Nanobody design against a Sulfolobaceae glycosyltransferase 2-like domain-containing protein

Target sequence: MVFISVIITAHDRKDYLMQAVDSVLNQTLPKTEYEVIVVKNFDEYTKELEKKGVKVIVTSDKELGKKIVLGAQEAKGDIISLLEDDDLFLPKKLEKIKKIFQKKR

Starting nanobody, numbered sequentially along its chain: EVQLVESGGGLVQAGGSLRLSCAASGSISGFRLAGWYRQAPGKQRVVVASISEDGSETYSNSVKGRFTISRDNAKNTVYLQMNSLKPEDTAVYYCWLVGFTRLMYWGQGTQVTVSS

Backbone model:
Amino acid sequence: MVFISVIITAHDRKDYLMQAVDSVLNQTLPKTEYEVIVVKNFDEYTKELEKKGVKVIVTSDKELGKKIVLGAQEAKGDIISLLEDDDLFLPKKLEKIKKIFQKKR
Amino acid sequence: EVQLVESGGGLVQAGGSLRLSCAASGSISGFRLAGWYRQAPGKQRVVVASISEDGSETYSNSVKGRFTISRDNAKNTVYLQMNSLKPEDTAVYYCWLVGFTRLMYWGQGTQVTVSS
């Protein structure tokens, strides 16, 4: 069984973070097969994200690479997929990733 | 599928230099972000350096001025030039990269040991 961790990084602008999160929460892949981890350098939206079942890491680091590693340290997935907060996943993104790794087995 | 292979580690005396390489194999047409982290025994992973799609470099304070990250897009390879090495730099060094598919890959690591 392939478990996917999606790391969403927020880089100073919070305008689109919730849209990015929602795009990952509305995937065709069942929610039991993936987790969402948000790494951000501001505290706004933490409570709202946690209500949606999202793990949140707040850090003082603004550097993207540091945020990615912080998220990866908490990830339990066999596969780590990255989404930046100014972008969106299409609804079948995670399902397609799962199929690719199932075929490689 | 993509696999990362690190190389260039080894034993070196303090003050010496090593150049790490991380080659991406498989069906990858490039990467948008890459970096290195290191992990000493019993310690958490520590970010060392990263390089973005536009070539912007970031470094941890502990290595700034001593280490240089670079990329060769034609070879899908990331490098870490490590100068003025200190015993505190002893760790397993791992590369990671994020492809244009936004999948993150990481390697098996290469040991760097700096003797005093």

Every structure and outcome described here is a model's prediction, and none is an experimental result.

Round 1 puts aspartate in place of Ser50, leucine in place of Thr58 and asparagine in place of Tyr59, all in the binder's CDR2. Thr58 rests against the target's Glu63, while Ser50 and Tyr59 only graze its Gly65 and Glu63, respectively. Put simply, the variant is predicted to stick about as tightly as before, and the starting design stays. All three new residues merely brush the target, which may explain the indifference.

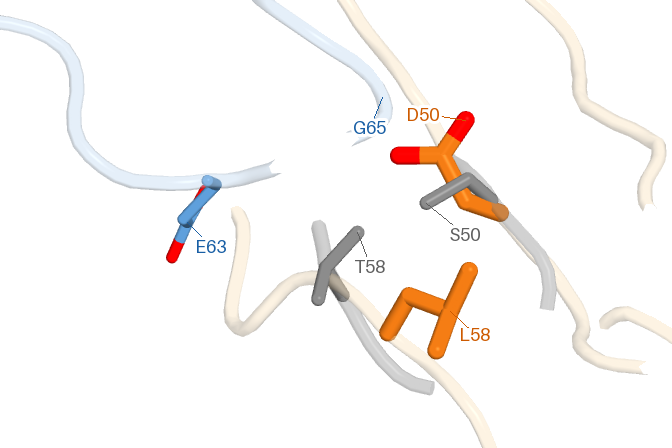
Leucine in place of Thr58 and aspartate in place of Ser50 near the target's Glu63 and Gly65, with old side chains gray, new ones orange and target residues blue. Throughout, dashed lines are the polar contacts of just the one model drawn; the text goes by what most predictions agree on, which may be fewer bonds.

Round 2 tries phenylalanine in place of Leu33 in CDR1 and arginine in place of Trp96 in CDR3. The old residues lie against a target helix, Leu33 at Leu64 and Trp96 at Gly65 and Val69. Binding drops, per the model, and the pair is set aside. The variant cannot be placed reliably, so any reason is tentative, but a charged arginine seems ill suited to this nonpolar surface.

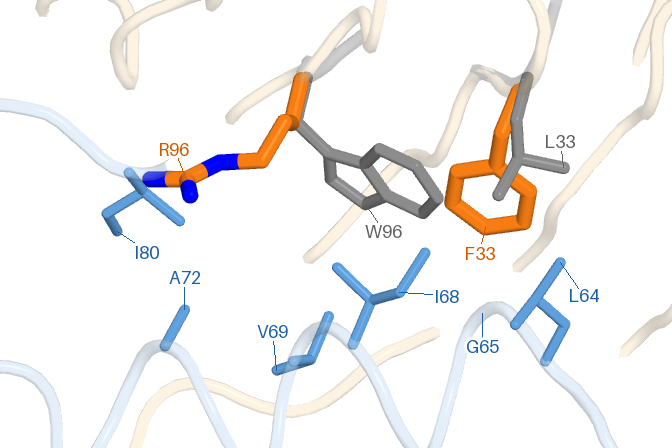
Phenylalanine in place of Leu33 and arginine in place of Trp96, laid onto the earlier pose beside the target's Leu64, Gly65 and Val69.

Round 3 again has phenylalanine in place of Leu33, with histidine in place of Val98 and leucine in place of Arg102 in CDR3. Val98 touches the target's Leu82. Arg102 pairs its backbone with that same residue and forms a salt bridge to the target's Asp87. When you put these into the binder, predicted affinity falls, and they are dropped. The binding mode is uncertain, and the phenylalanine shared with round 2 is only a suspect.

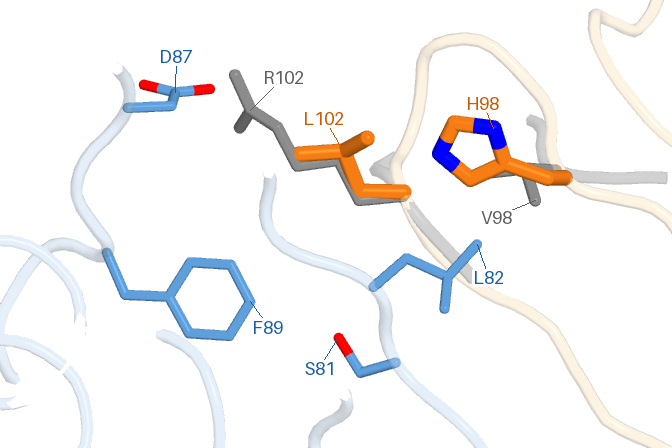
Leucine in place of Arg102 and histidine in place of Val98, with the target's Leu82 and Asp87.

Round 4 brings histidine in place of Thr58 and tyrosine in place of both Trp96 and Met104. Met104 contacts the target's Ile68, Ala72 and Ile80, and its backbone hydrogen-bonds to that of Ile80. Assuming the binder acquires all three, the complex is expected to be less stable, so none is kept. No dependable pose emerges, though a rigid ring may fit poorly where flexible methionine lies between helix and strand.

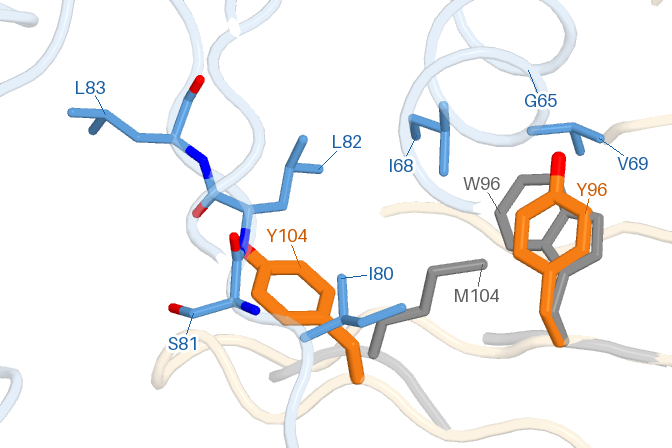
Tyrosine in place of Met104 and Trp96, laid onto the earlier pose near the target's Ile68, Val69 and Ile80.

Round 5 uses asparagine in place of Arg32, histidine in place of Tyr59 and glycine in place of Trp96. Arg32, in CDR1, forms a salt bridge with the target's Glu84. When these enter the best design so far, modelled binding is weakened, and they are discarded. The model settles on no convincing arrangement. Asparagine lacks the charge for the bridge and glycine has no side chain to cover the helix, so either could be costly.

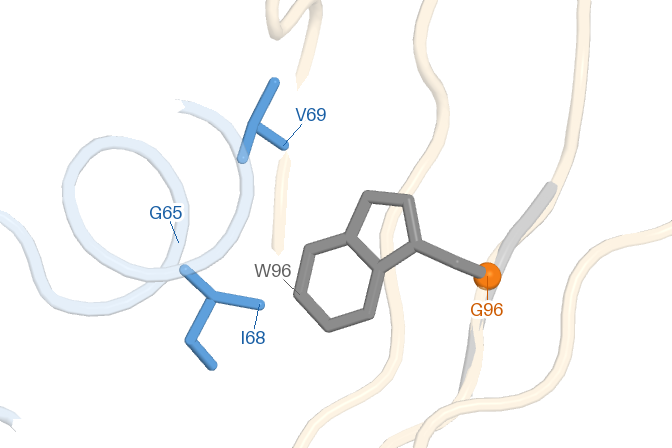
Glycine in place of Trp96, laid onto the earlier pose by the target's Gly65, Ile68 and Val69.

Round 6 combines asparagine in place of Tyr59, valine in place of Thr101 and phenylalanine in place of Leu103. Thr101 makes a backbone hydrogen bond to the target's Lys93, and Leu103 sits on its Ser81 and Ile97. This set is predicted to make the binder stick less tightly and is left behind. The pose is again uncertain. Asn59 also appears in the neutral first round, which hints that the CDR3 changes matter more.

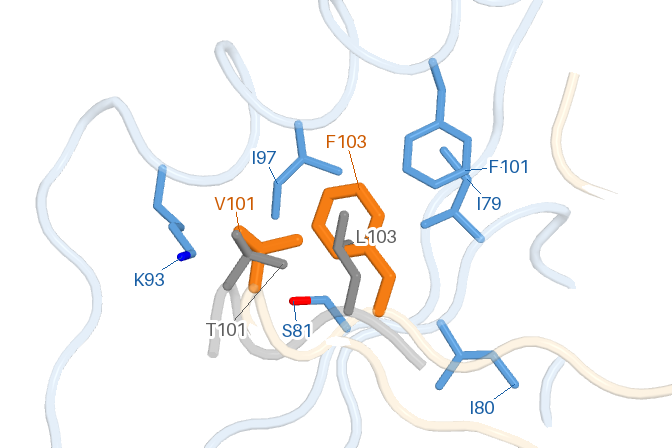
Phenylalanine in place of Leu103 and valine in place of Thr101, with the target's Ser81, Lys93 and Ile97.

Round 7 tries alanine in place of Leu33, isoleucine in place of Val98 and alanine in place of Thr101, whose target partners are Leu64, Leu82 and Lys93, respectively. Computed binding drops, and the starting design remains. Without a trustworthy pose, there are no contacts to explain the loss.

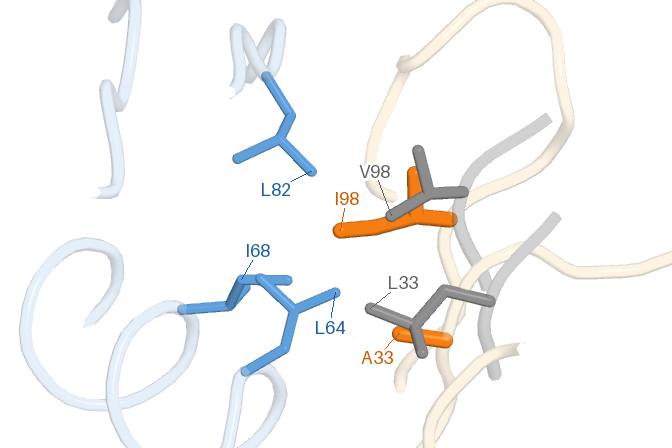
Alanine in place of Leu33 and isoleucine in place of Val98, near the target's Leu64, Ile68 and Leu82.

Round 8 puts lysine in place of Arg32 and glycine in place of Arg102, the residues that bridge to the target's Glu84 and Asp87. With these in the binder, predicted affinity rises, and the variant becomes the best design so far. Lys32 keeps the Glu84 bridge. Gly102 gives up the Asp87 bridge but retains the backbone bond to Leu82, and the binder's framework Tyr37 now meets the target's Val69. The Asp87 bridge thus appears dispensable, and shedding bulk may let the binder seat better, although the two substitutions cannot be separated.

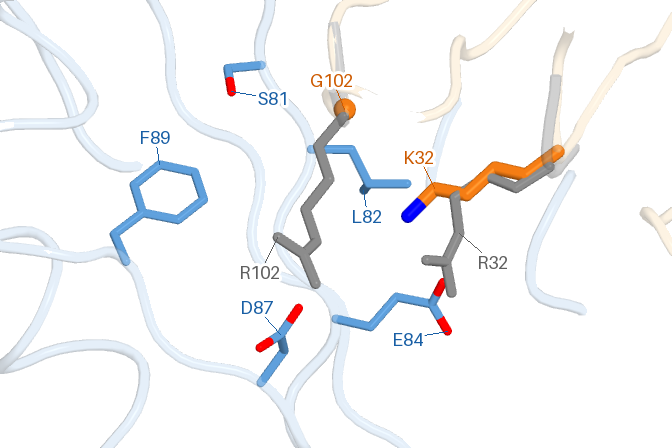
Glycine in place of Arg102 and lysine in place of Arg32, with the target's Leu82, Glu84 and Asp87.

Round 9 has alanine in place of Leu33, threonine in place of Ser52 and aspartate in place of Thr58. Leu33 touches the target's Leu64 and Thr58 its Glu63, while Ser52 has no lasting partner. If the binder acquires these, the complex is expected to be more stable, and all three are carried forward. Asp58 forms a salt bridge with the target's Lys66, which plausibly outweighs its closeness to the negative Glu63. Ala33 only brushes the target's Ile68, and Thr52 makes no regular contact. Ala33 also features in round 7, so its effect there may depend on its companions.

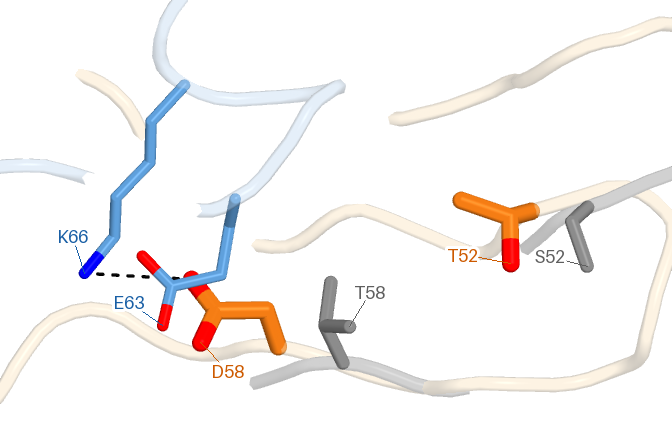
Aspartate in place of Thr58 and threonine in place of Ser52, with the target's Glu63 and Lys66.

Round 10 introduces glycine in place of both Glu53 and Asp54, and leucine in place of Trp96. Neither CDR2 acid has a consistent contact, while Trp96 now covers the target's Gly65, Ile68 and Val69. Modelled binding is greatly improved, making this the best design so far. The binder shifts: Leu96 settles on the target's Val69 and Ala72, Lys32 lies along its Leu64 and Ile68, and the Gly54 backbone hydrogen-bonds to its Glu63. Asp58 moves clear of Glu63, and the binder's Glu1 bridges to the target's Lys104. A compact aliphatic residue on the helix and less negative charge near Glu63 may both contribute.

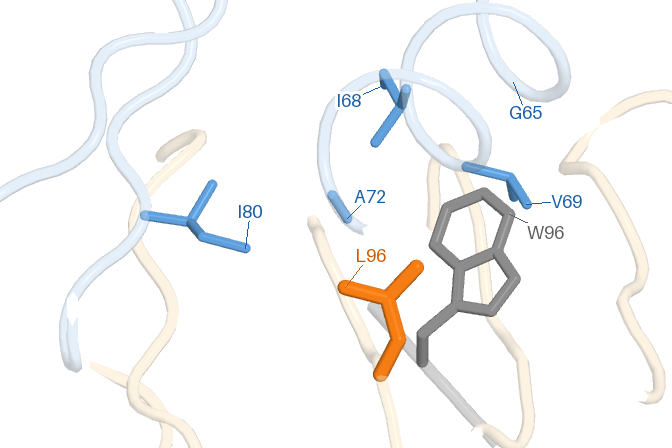
Leucine in place of Trp96, with the target's Gly65, Ile68, Val69 and Ala72.

Round 11 places tyrosine in place of Val98, methionine in place of Leu103 and glutamate in place of Tyr105. On the target, Val98 now touches Ile68, Leu103 touches Ser81 and Ile97, and Tyr105 lies on Ile79 and Phe101. Put simply, the variant is predicted to hold on less tightly, and it is not kept. Glu105 gains a salt bridge to the target's Arg105, Met103 trades Ser81 for Phe101, and Tyr98 stays on Ile68. However, Leu96 leaves the helix and Met104 stops packing against Ile80, losses that the new bridge apparently cannot repay.

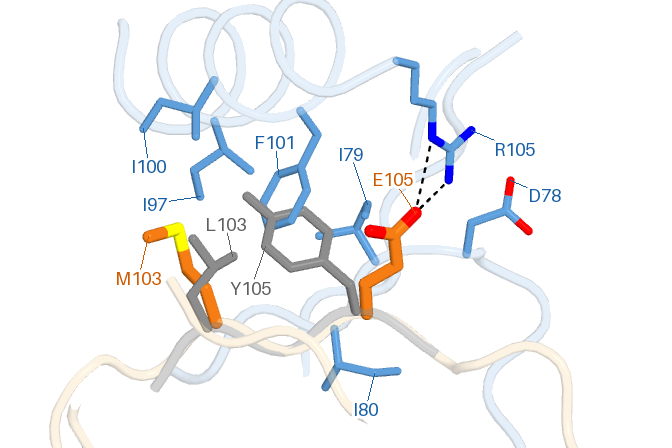
Glutamate in place of Tyr105 and methionine in place of Leu103, with the target's Ile79, Ile97, Phe101 and Arg105.

Round 12 tries lysine in place of Gly55, glutamate in place of Asp58 and phenylalanine in place of Tyr105. Gly55 skims the target's Glu63, Asp58 bridges to its Lys66, and Tyr105 covers its Ile79 and Phe101. Binding drops sharply, per the model, and the set is rejected. In a shifted pose, Lys55 and Phe105 find no stable partner, and Glu58 sits near Glu63 without the Lys66 bridge. The longer acid may put its charge in an unfavorable spot, though the shift clouds any attribution.

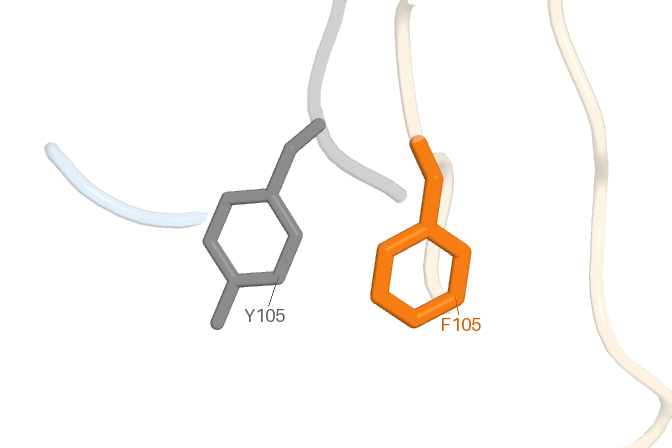
Phenylalanine in place of Tyr105, with the old binder laid onto the new pose and no target residue near enough to draw.

Round 13 uses isoleucine in place of Glu57 in CDR2, with proline in place of Gly99 and alanine in place of Phe100 in CDR3. None of the old residues touches the target consistently. When you put these in, predicted affinity rises, giving a new best design so far. The replacements also stay off the target, while Lys32 gains contact with its Leu82. The contacts say little about why, though proline could stiffen CDR3 in a useful shape.

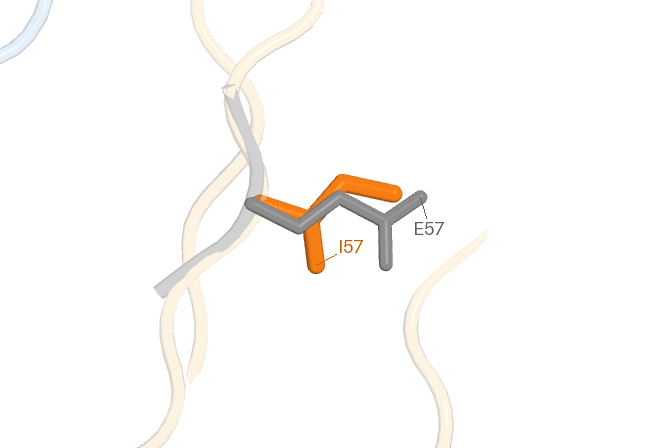
Isoleucine in place of Glu57, with no target residue near enough to draw.

Round 14 brings tryptophan in place of Ala33, lysine in place of Ser56 and proline in place of Leu103. Ala33 now nestles against the target's Gly65 and Ile68, Ser56 hydrogen-bonds to its Glu63, and Leu103 rests on its Ser81 and Ile97. With these, the complex is expected to be far less stable, and they are dropped. No reliable pose is found. Tryptophan may be too large for this spot, and proline may distort the stretch that pairs with the target's strand.

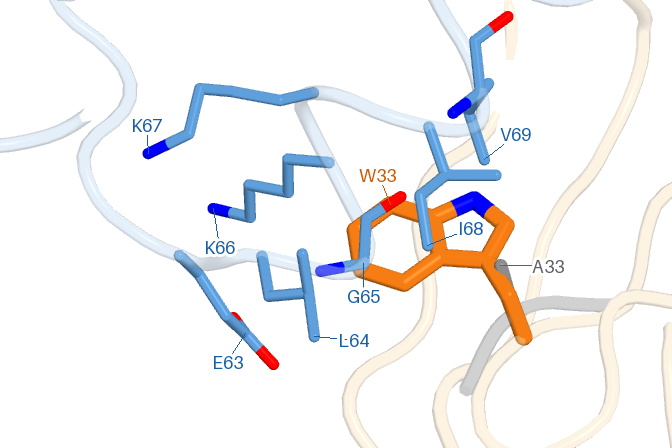
Tryptophan in place of Ala33, laid onto the earlier pose near the target's Leu64, Gly65 and Ile68.

Round 15 has isoleucine in place of Lys32, arginine in place of Gly102 and leucine in place of Met104. Lys32 spans the target's Leu64, Ile68 and Leu82 and bridges to its Glu84, while Gly102 and Met104 pair with the backbone of its Leu82 and Ile80. When these enter the best design so far, modelled binding is greatly weakened, and none is retained. Ile32 reaches only Leu64, and Arg102 takes over the Glu84 bridge. The backbone bonds survive, but Ala33 loses Ile68 and Leu96 loses Val69 and Ala72, suggesting a looser hold on the helix.

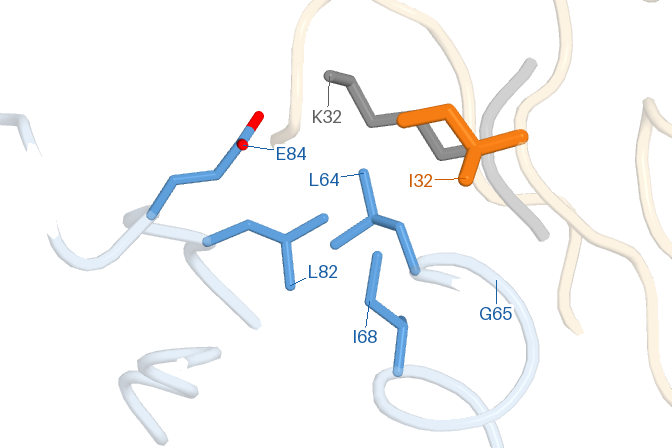
Isoleucine in place of Lys32, with the target's Leu64, Ile68, Leu82 and Glu84.

Round 16 puts arginine in place of Lys32, valine in place of Ser50 and tyrosine in place of Gly102. Ser50 now touches the target's Val69, and the other two sit as just described. The variant is predicted to stick far less tightly and is set aside. Val50 keeps Val69, and Tyr102 leans on Leu82. Arg32 preserves the Glu84 bridge but misses Ile68 and Leu82, so charge alone may not match what lysine offers. Ala33 and Leu96 again lose helix contacts.

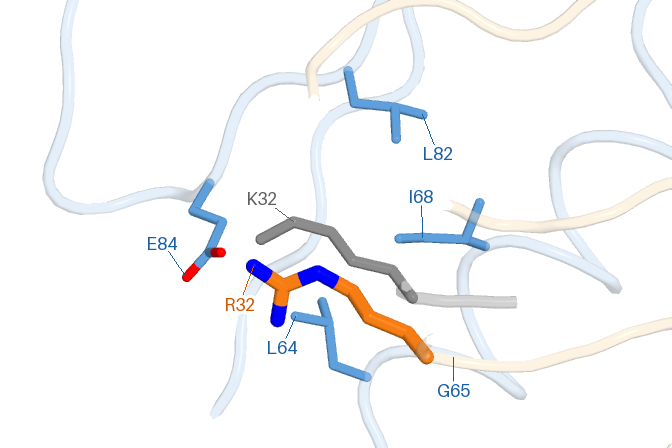
Arginine in place of Lys32, with the target's Leu64, Ile68, Leu82 and Glu84.

Round 17 tries proline in place of Gly102, which pairs with the target's Leu82, and phenylalanine in place of Tyr105, which lies on its Ile79 and Phe101. Computed binding drops steeply, and the best design so far is unchanged. Phe105 keeps both partners, and Pro102 keeps the backbone bond while pressing on Leu82. Yet Lys32 loses Leu82, Ala33 loses Ile68 and Leu96 loses Val69. Similar losses accompany arginine and tyrosine at 102, suggesting that a side chain there hinders close seating, although that change is never made alone.

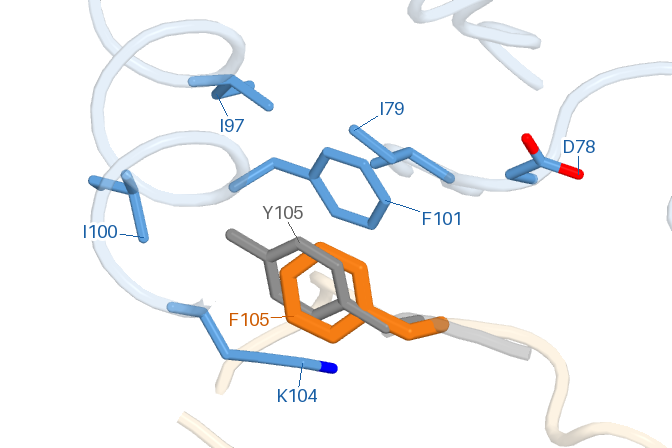
Phenylalanine in place of Tyr105, with the target's Ile79, Ile97 and Phe101.

The best design overall comes from round 13 and carries the substitutions of rounds 8, 9, 10 and 13. It is predicted to bind far better than the start, with a confidently modelled interface.

Final sequence: EVQLVESGGGLVQAGGSLRLSCAASGSISGFKAAGWYRQAPGKQRVVVASITGGGSIDYSNSVKGRFTISRDNAKNTVYLQMNSLKPEDTAVYYCLLVPATGLMYWGQGTQVTVSS

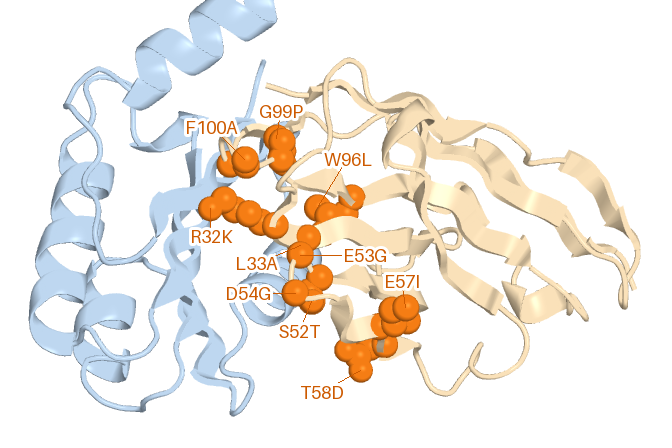
The whole final complex, with the target pale blue, the binder pale orange and side chains that differ from the start as orange spheres.

The predictions favor a binder that pairs with the target's strand while lying close against its neighboring helix. Binder positions 102 and 104 supply backbone bonds to the target's Leu82 and Ile80, with glycine preferred at 102 and methionine retained at 104. The binder's Leu103, Tyr105 and Trp106 add hydrophobic cover over the target's Ile97, Ile79, Phe101 and Ile80. Along the target helix from Gly65 to Ala72, compact nonpolar residues are favored: alanine at 33, leucine at 96 and valine at 98. Lysine at 32 offers both a nonpolar stem and a charge for the target's Glu84. In CDR2, the short Asp58 meets the target's Lys66, and Thr52 and Ser56 hydrogen-bond to its Glu63.

The predictions argue against aromatic bulk at 33 and 98, side chains at 102, acids at 53, 54 and 57, and new salt bridges gained at the expense of helix packing. Because every round changes several residues, these preferences are inferred from combinations.